Q: The target is a type II toxin-antitoxin system VapC family toxin from bacteria.

Target sequence: MKLLLDTHVFLWWALTPERLTAPVLAACSDPATILLLSTASVWEIQIKAGIGKLTLHQPLPDVVASQLENGLQLLPITLDHALRVGDLPLYHKAPFDRMLIAQALVEDAVLASADAVVAAYPVARLWN

Starting binder sequence: SDWILNLSPEERILLYQFGRHYPEVYRKFKETMEGGGSLRDFLRSMTEEDKEAFREYMERKLAQ

Structure prediction before any mutation:
């Protein structure tokens, strides 16, 4: 399956995988799973770290590089992704959550997310 | 005495990611967890060949 990690799930998988639920941890560990990280999540992390809403104890480039070496694939934002955001209901106000949902829909990916509000969208969600 | 049972937090991160490169180890992990077993049960199920492969993986990752 294709599994798009939301921003928090990515950080947990990379740094504290014990915080993941058993289904998410098993899916992330599975060699058959295509793990995706959106550039939107990288941007969100940089913004939140810069304004003090997120503390990283390792440089983000090093965290990302290590995950790419382990087979994580980076998912750039495309025009199709950006246009799809406009079709989404307005359950989230922050642009990052809406972009991840749009990307998951366009890419036919399951979104790994602890956010229960994701269940309101027509996207496949993995948490429990 | 069994070093695999005393992994540090950093080594546990590498263990989960090691399975992505070694499908037989992942299959044992998945079967253990689906059977209601613990991480410790999985670690005890690793063969010496599995443990040596993981040790080599860790050494490579930690050495940069």
């Amino acid at each position: 399956m294709k599994l798009l990690l939301d921003t928090h799930v990515f950080l947990w998988w990379a740094l504290t995988p014990e915080r993941l639920t058993a289904p998410v941890l098993a899916a992330c560990s599975d060699p058959a799973t295509i793990l995706l990280l959106s550039t939107a999540s990288v941007w969100e992390i940089q913004i939140k770290a810069g304004i003090g809403k997120l503390t990283l104890h390792q440089p983000l480039p090093d965290v990302v590089a290590s995950q790419l070496e382990n087979g994580l694939q980076l998912l750039p934002i495309t025009l199709d992704h950006a246009l799809r955001v406009g079709d989404l209901p307005l359950y989230h106000k922050a642009p990052f959550d809406r972009m991840l949902i749009a990307q998951a829909l366009v890419e036919d990916a399951v979104l790994a997310s602890a956010d229960a509000v994701v269940a309101a969208y027509p996207v496949a969600r993995l948490w429990n | 005495s069994d070093w695999i049972l005393n992994l540090s937090p950093e080594e546990r991160i590498l263990l989960y990611q090691f399975g992505r490169h070694y499908p037989e180890v992942y299959r044992k992990f998945k079967e253990t967890m689906e059977g209601g077993g613990s991480l410790r049960d999985f670690l005890r199920s690793m063969t010496e060949e599995d443990k040596e492969a993981f040790r080599e993986y860790m050494e490579r990752k930690l050495a940069q």

A: The structures and binding outcomes discussed here are all computer predictions, not measurements.

Q: Binder I13, in helix 1, rests against target L15 and P17. In the computational model, does I13F tighten or loosen the complex?

A: It loosens the modelled complex. No reliable binding arrangement emerges, but the aromatic ring may be too bulky for this spot. The starting design stays.

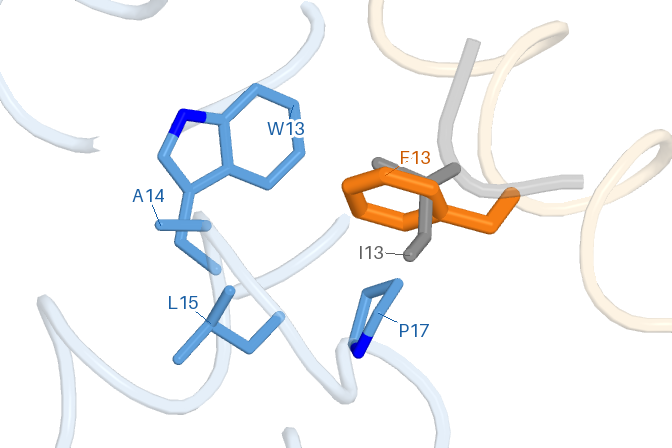
I13F near target W13, A14, L15 and P17, with the old side chain gray, the new one orange and target residues blue. In every panel, a dashed line is a polar contact in that particular model; the text counts only contacts that most of the models share.

Q: Does I13Y, at that same contact with target L15 and P17, make this a better binder?

A: No, it is predicted to make a far worse one, again without a clear placement. Tyrosine adds a hydroxyl to the ring, which may suit this nonpolar patch even less.

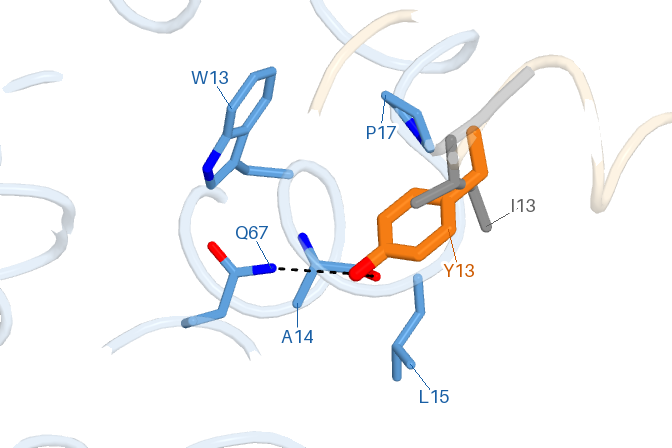
I13Y near target W13, A14, L15, P17 and Q67.

Q: Binder M33, in helix 2, has no consistent contact with the target. Is M33L expected to increase affinity?

A: Yes, an increase is expected. The leucine meets target A26, and binder F29 now lies against target L25 and S29. Leucine is less flexible than methionine and may seat this helix more snugly. M33L is carried forward.

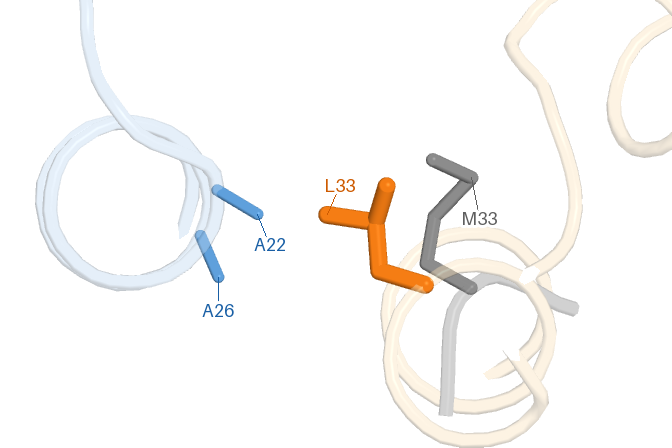
M33L beside target A22 and A26.

Q: In helix 1, binder I13 touches target L15 and P17, while binder Y16 touches target P17 and L25. If we introduce I13F and Y16F together, should we expect improvement?

A: No, expect a large decline, with no dependable bound structure. I13F is already unfavorable alone in the starting design, so the effect of removing the tyrosine's hydroxyl is unclear.

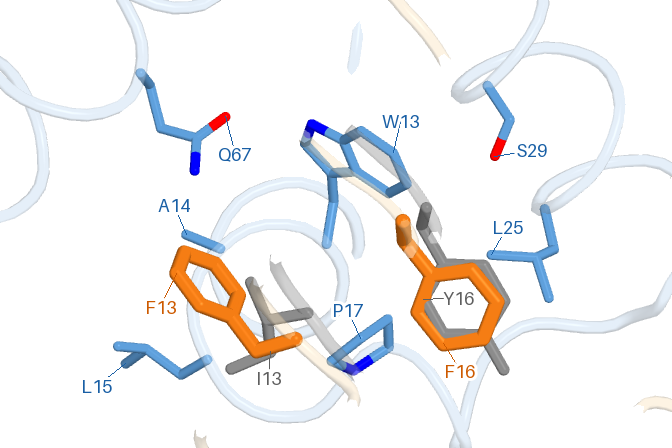
I13F and Y16F with target residues including W13, L15, P17 and L25.

Q: I13A shortens the side chain touching target L15 and P17. Is it better, worse or the same as the best design so far?

A: Worse, by prediction. Alanine still reaches target P17 but not L15. Binder F29 also loses target S29, and binder L33 loses target A26. With both smaller and larger residues faring worse, isoleucine seems well sized for this patch.

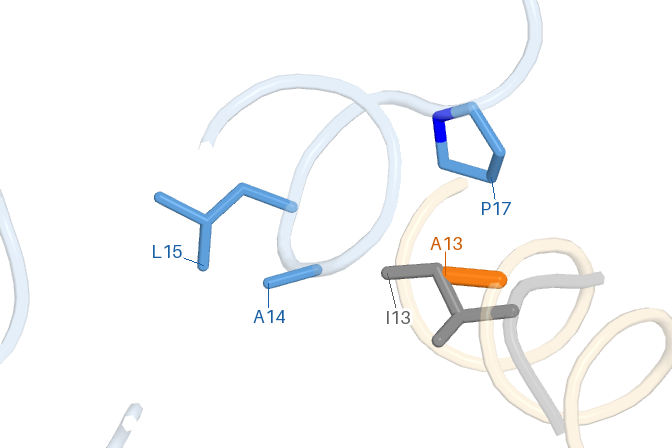
I13A beside target A14, L15 and P17.

Q: Binder Q17, in helix 1, lies against target W13 and hydrogen bonds to target N70. Is predicted binding lower or higher after Q17Y?

A: Much lower, and the model cannot place the binder with confidence. A rigid ring probably cannot reproduce the fit of glutamine's slender amide.

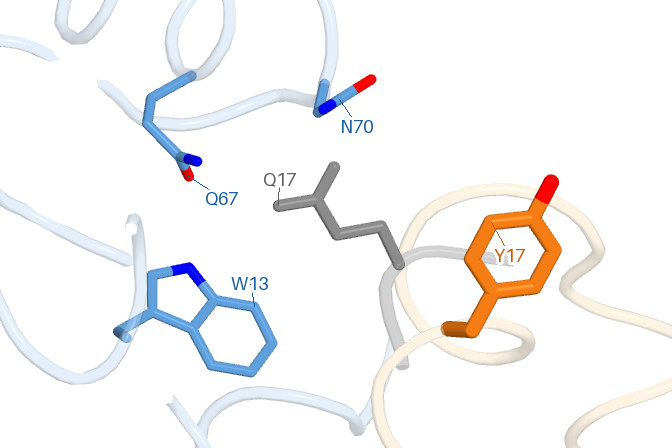
Q17Y near target W13, Q67 and N70.

Q: Neither binder E11, in helix 1, nor binder R27, in helix 2, touches the target consistently. Do E11D and R27E together tighten or loosen the modelled complex?

A: They tighten it greatly in the model. Neither new residue makes a lasting contact, and although binder L33 gains target L25, the contacts hardly explain so large a change. A more negative net charge might help, but neither swap can be credited alone. Both join M33L in the best design so far.

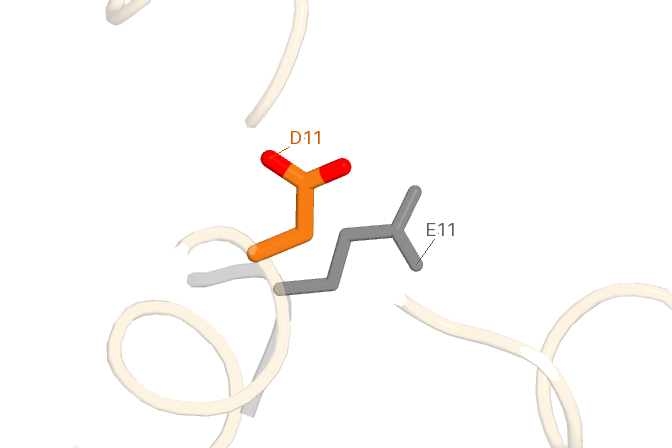
E11D, with no target residue close enough to be drawn.

Q: Binder Y16 now touches target P17, E18 and L25, and its backbone hydrogen bonds to target S29. Does Y16H make a better binder?

A: No, the prediction is a far worse one, with no settled position on the target. Histidine is smaller and more polar, so it probably covers the nonpolar surface of target P17 and L25 poorly.

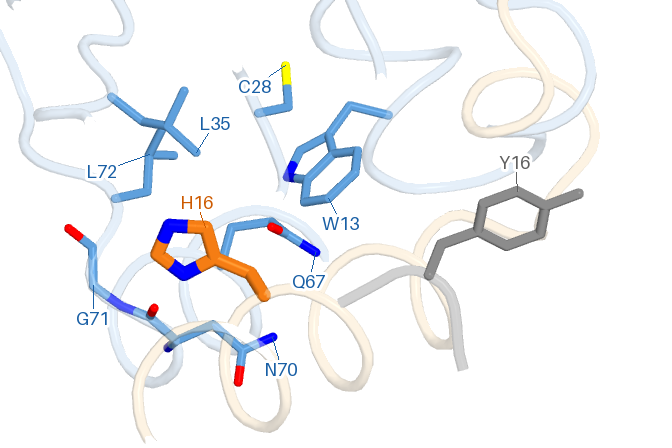
Y16H laid onto the earlier design's pose, with target residues including W13, C28, L35 and N70.

Q: Binder Q17 rests on target W13 and hydrogen bonds to its backbone, as well as to target Q67 and N70. Is Q17K expected to increase affinity?

A: No, a decrease is expected. Lysine keeps both interactions with target W13 but loses the bonds to Q67 and N70, and binder K61 loses its salt bridge to target E69. An amide both donates and accepts hydrogen bonds, whereas lysine only donates, which may explain the loss.

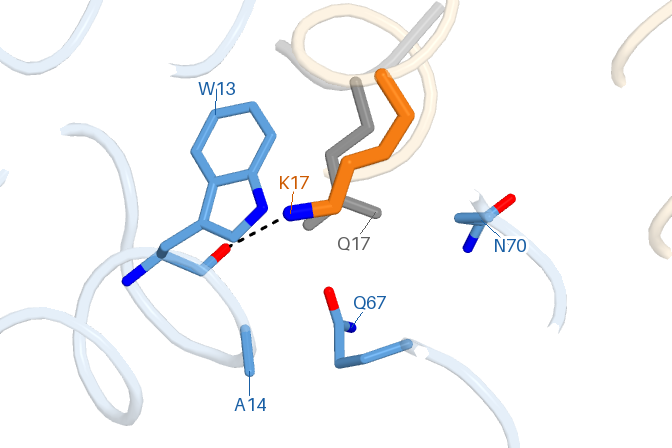
Q17K near target W13, A14, Q67 and N70.

Q: Binder R20, in helix 1, hydrogen bonds to the backbone of target C28, D30 and T33 and touches target S29 and L35. Binder Y57, in helix 4, hydrogen bonds to target N70. Should we expect improvement from R20L with Y57L?

A: No, expect a steep decline, and no trustworthy complex. Leucine side chains cannot form any of those hydrogen bonds. That is the likely cause, though each swap's share is unknown.

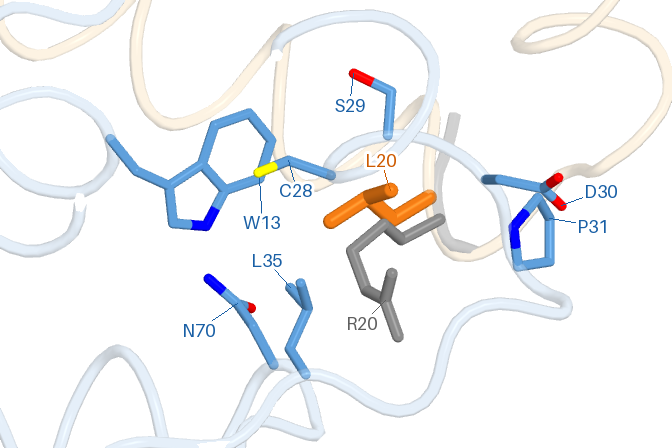
R20L laid onto the earlier design's pose, with target residues including C28, S29, D30 and L35.

Q: Binder Y26, in helix 2, lies across target A26, S29, D30 and P31 and hydrogen bonds to the backbone of that alanine. Is Y26F better, worse or the same as the best design so far?

A: Far worse, by prediction. The ring keeps all its neighbors, but the hydrogen bond is gone. Binder Y16 also loses target E18, and binder Q17 loses its bonds to target W13 and Q67. The hydroxyl may hold the binder in an alignment that supports the wider interface.

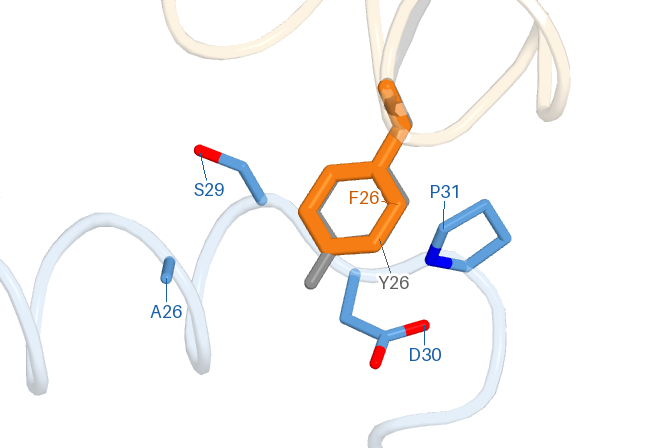
Y26F against target A26, S29, D30 and P31.

Q: Binder Y57 hydrogen bonds to target N70. Is predicted binding lower or higher after Y57F alone?

A: Much lower, and the computed placement becomes uncertain. Only the hydroxyl is removed, which suggests that its bond to target N70 matters and the ring alone is not enough.

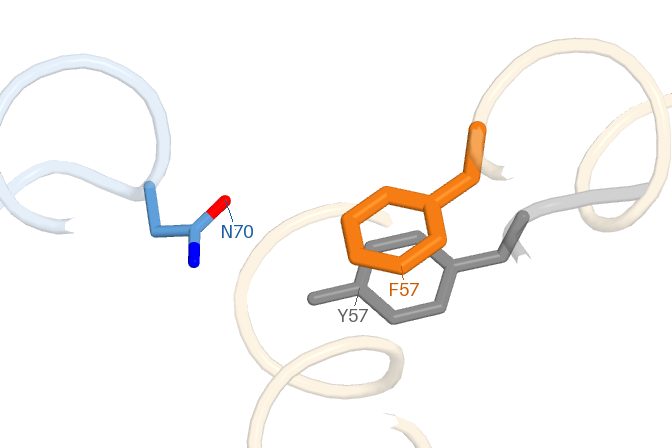
Y57F beside target N70.

Q: Binder R20 bonds to the backbone of target C28, D30 and T33, and binder F29, in helix 2, touches target S29. Do R20I and F29S tighten or loosen the modelled complex?

A: They loosen it greatly, leaving no convincing arrangement in the model. Isoleucine cannot supply arginine's hydrogen bonds, and serine gives up a broad nonpolar surface. Either or both could be responsible.

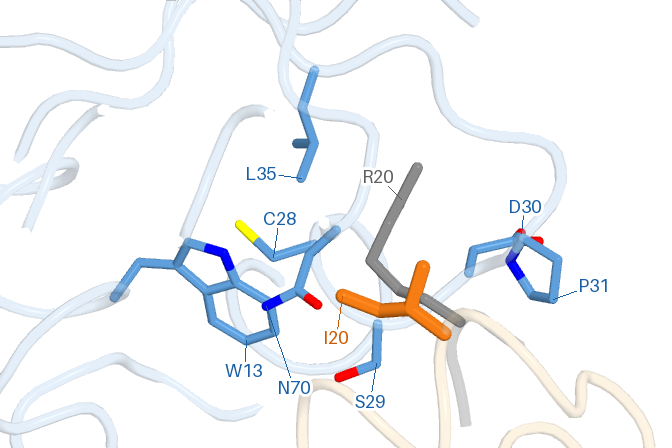
R20I laid onto the earlier design's pose, with target residues including C28, S29, D30 and L35.

Q: With E11D and R27E in place, binder Q17 bonds to target W13, Q67 and N70. Does Q17Y make a better binder in this setting?

A: No, it is again predicted to be far worse. This time the ring settles against target W13 and N70 and hydrogen bonds to Q67. The bonds to target N70 and the W13 backbone disappear, and binder Y16 loses target E18. Aromatic contact apparently cannot replace the amide's network.

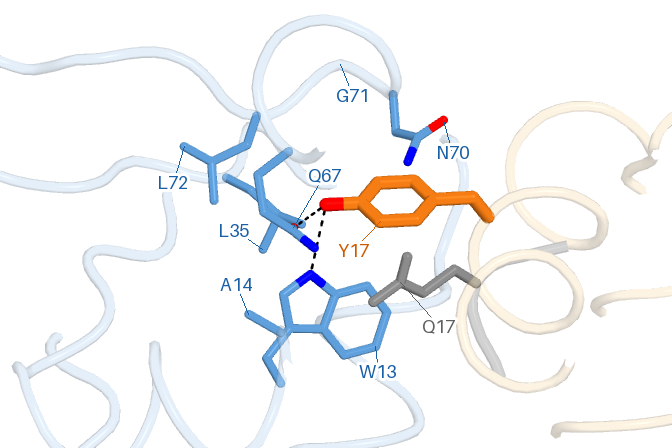
Q17Y among target residues including W13, L35, Q67 and N70.

Q: Binder L33 touches target A22, L25 and A26, while binder R20 holds the target backbone at C28, D30 and T33. Is R20H with L33A expected to increase affinity?

A: No, a large decrease is expected, with no well-defined complex. Histidine probably lacks arginine's reach, and alanine offers little surface to the target helix. The two effects cannot be separated here.

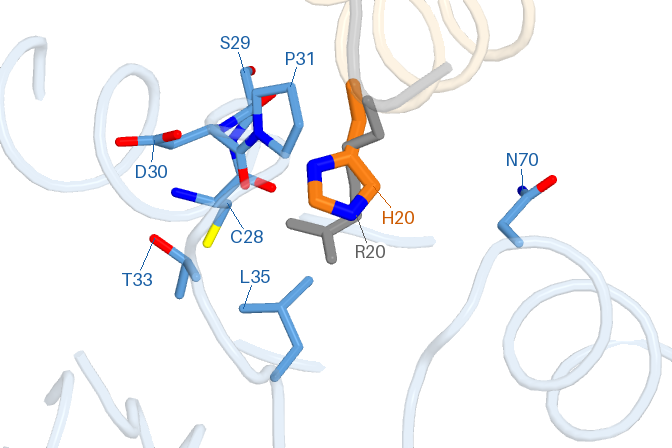
R20H laid onto the earlier design's pose, with target residues including C28, D30, T33 and L35.

Q: Binder Q17 bonds to target W13, Q67 and N70, and binder L33 covers target A22, L25 and A26. If we introduce Q17N and L33K, should we expect improvement?

A: No, expect a sharp decline, with the binder's position unresolved. Asparagine's shorter side chain may leave the amide out of reach, while lysine brings a charge to a nonpolar patch. Either could account for it.

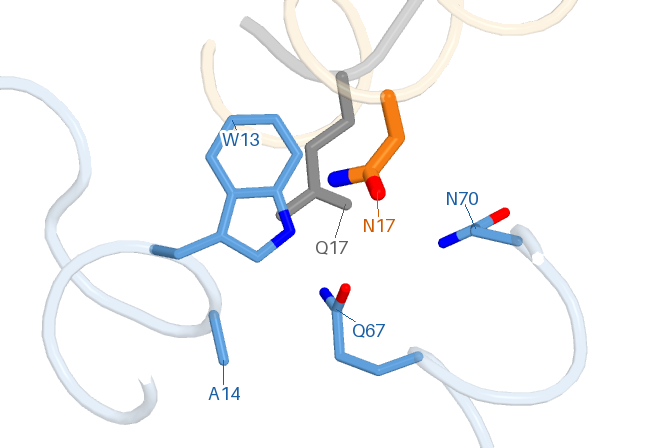
Q17N near target W13, A14, Q67 and N70.

Q: Binder K61, in helix 4, forms a salt bridge with target E69 and a hydrogen bond with target N70. Is K61Y better, worse or the same as the best design so far?

A: Far worse in the model. Tyrosine hydrogen bonds to target S66 and leans on N70, but both original interactions vanish. Binder Y16 also loses target E18, and binder Q17 loses its bond to the target W13 backbone. A flexible, positive side chain seems better suited beside the acidic target E69.

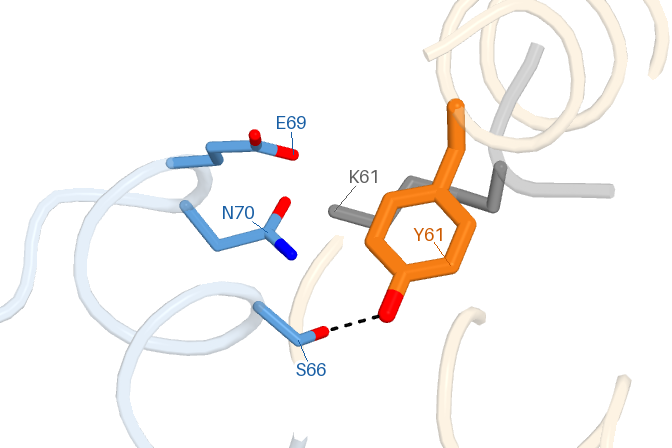
K61Y near target S66, E69 and N70.

Q: Binder L33 spans target A22, L25 and A26. Is predicted binding lower or higher after L33V?

A: It is predicted to be much lower. Valine touches only target A22. Being nonpolar appears insufficient here, as the side chain probably also needs leucine's reach and shape.

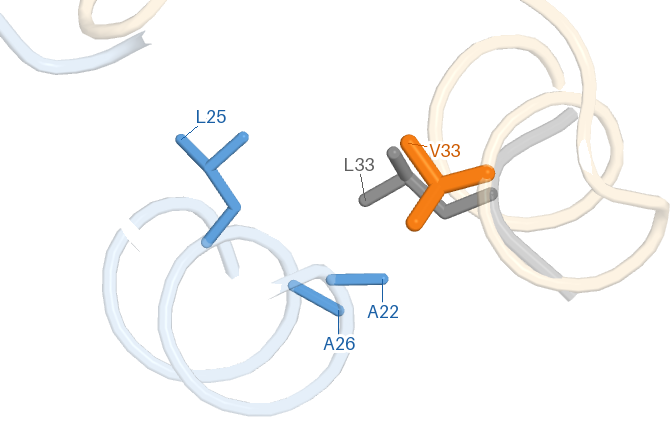
L33V beside target A22, L25 and A26.

Q: Binder G19, in helix 1, only grazes target S29 and P31. In the computational model, does G19L tighten or loosen the complex?

A: It tightens the modelled complex. Leucine rests on target S29, binder R20 gains a backbone-to-backbone hydrogen bond with that serine, and binder Q17 settles against target N70. In exchange, binder Y16 loses its packing with target E18 and its bond to S29, and binder Q17 loses its bond to the target W13 backbone. Leucine may fill a gap while steadying the helix better than glycine does. G19L is kept.

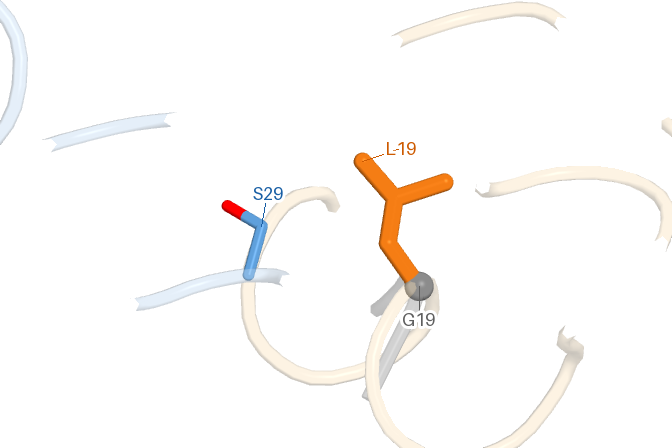
G19L beside target S29.

Q: Which design is best overall?

A: The one carrying E11D, G19L, R27E and M33L. It is predicted to bind far better than the start, with a confidently modelled interface.

Its sequence: SDWILNLSPEDRILLYQFLRHYPEVYEKFKETLEGGGSLRDFLRSMTEEDKEAFREYMERKLAQ

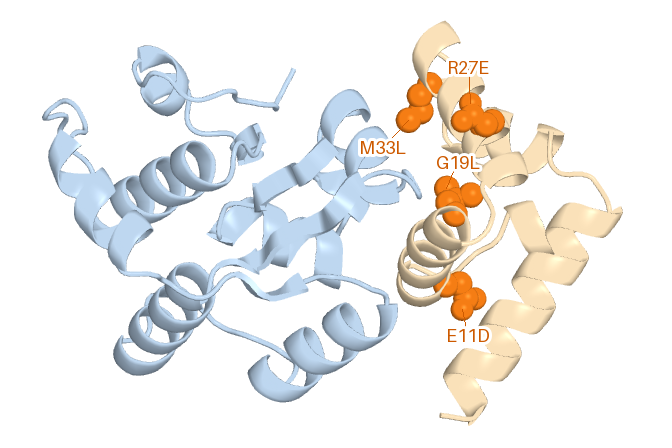
The whole final complex, with the target pale blue, the binder pale orange and the side chains that differ from the start as orange spheres.

Q: What does this target want from a binder?

A: The predictions favor closely fitted nonpolar side chains: binder I13 against target L15 and P17, binder Y16 over target W13, P17 and L25, and binder L19 and F29 around target S29. They also prefer leucine to methionine or valine at binder position 33, although it is not among the final model's steady contacts. E11D and R27E are favored as a pair, for unclear reasons.

Among polar contacts, they favor binder Q17's amide near target Q67 and N70, and binder Y26's hydroxyl on the backbone of target A26. Binder R20 appears to anchor the target backbone at C28, D30 and T33, though it is only ever swapped alongside another residue. Binder Y57 and K61 are preferred near target N70, even if only the lysine's hydrogen bond shows in the final model.

The predictions weigh against aromatic rings or alanine at binder position 13, histidine at 16, lysine or tyrosine at 17, tyrosine at 61, and removing the hydroxyl from binder Y26 or Y57.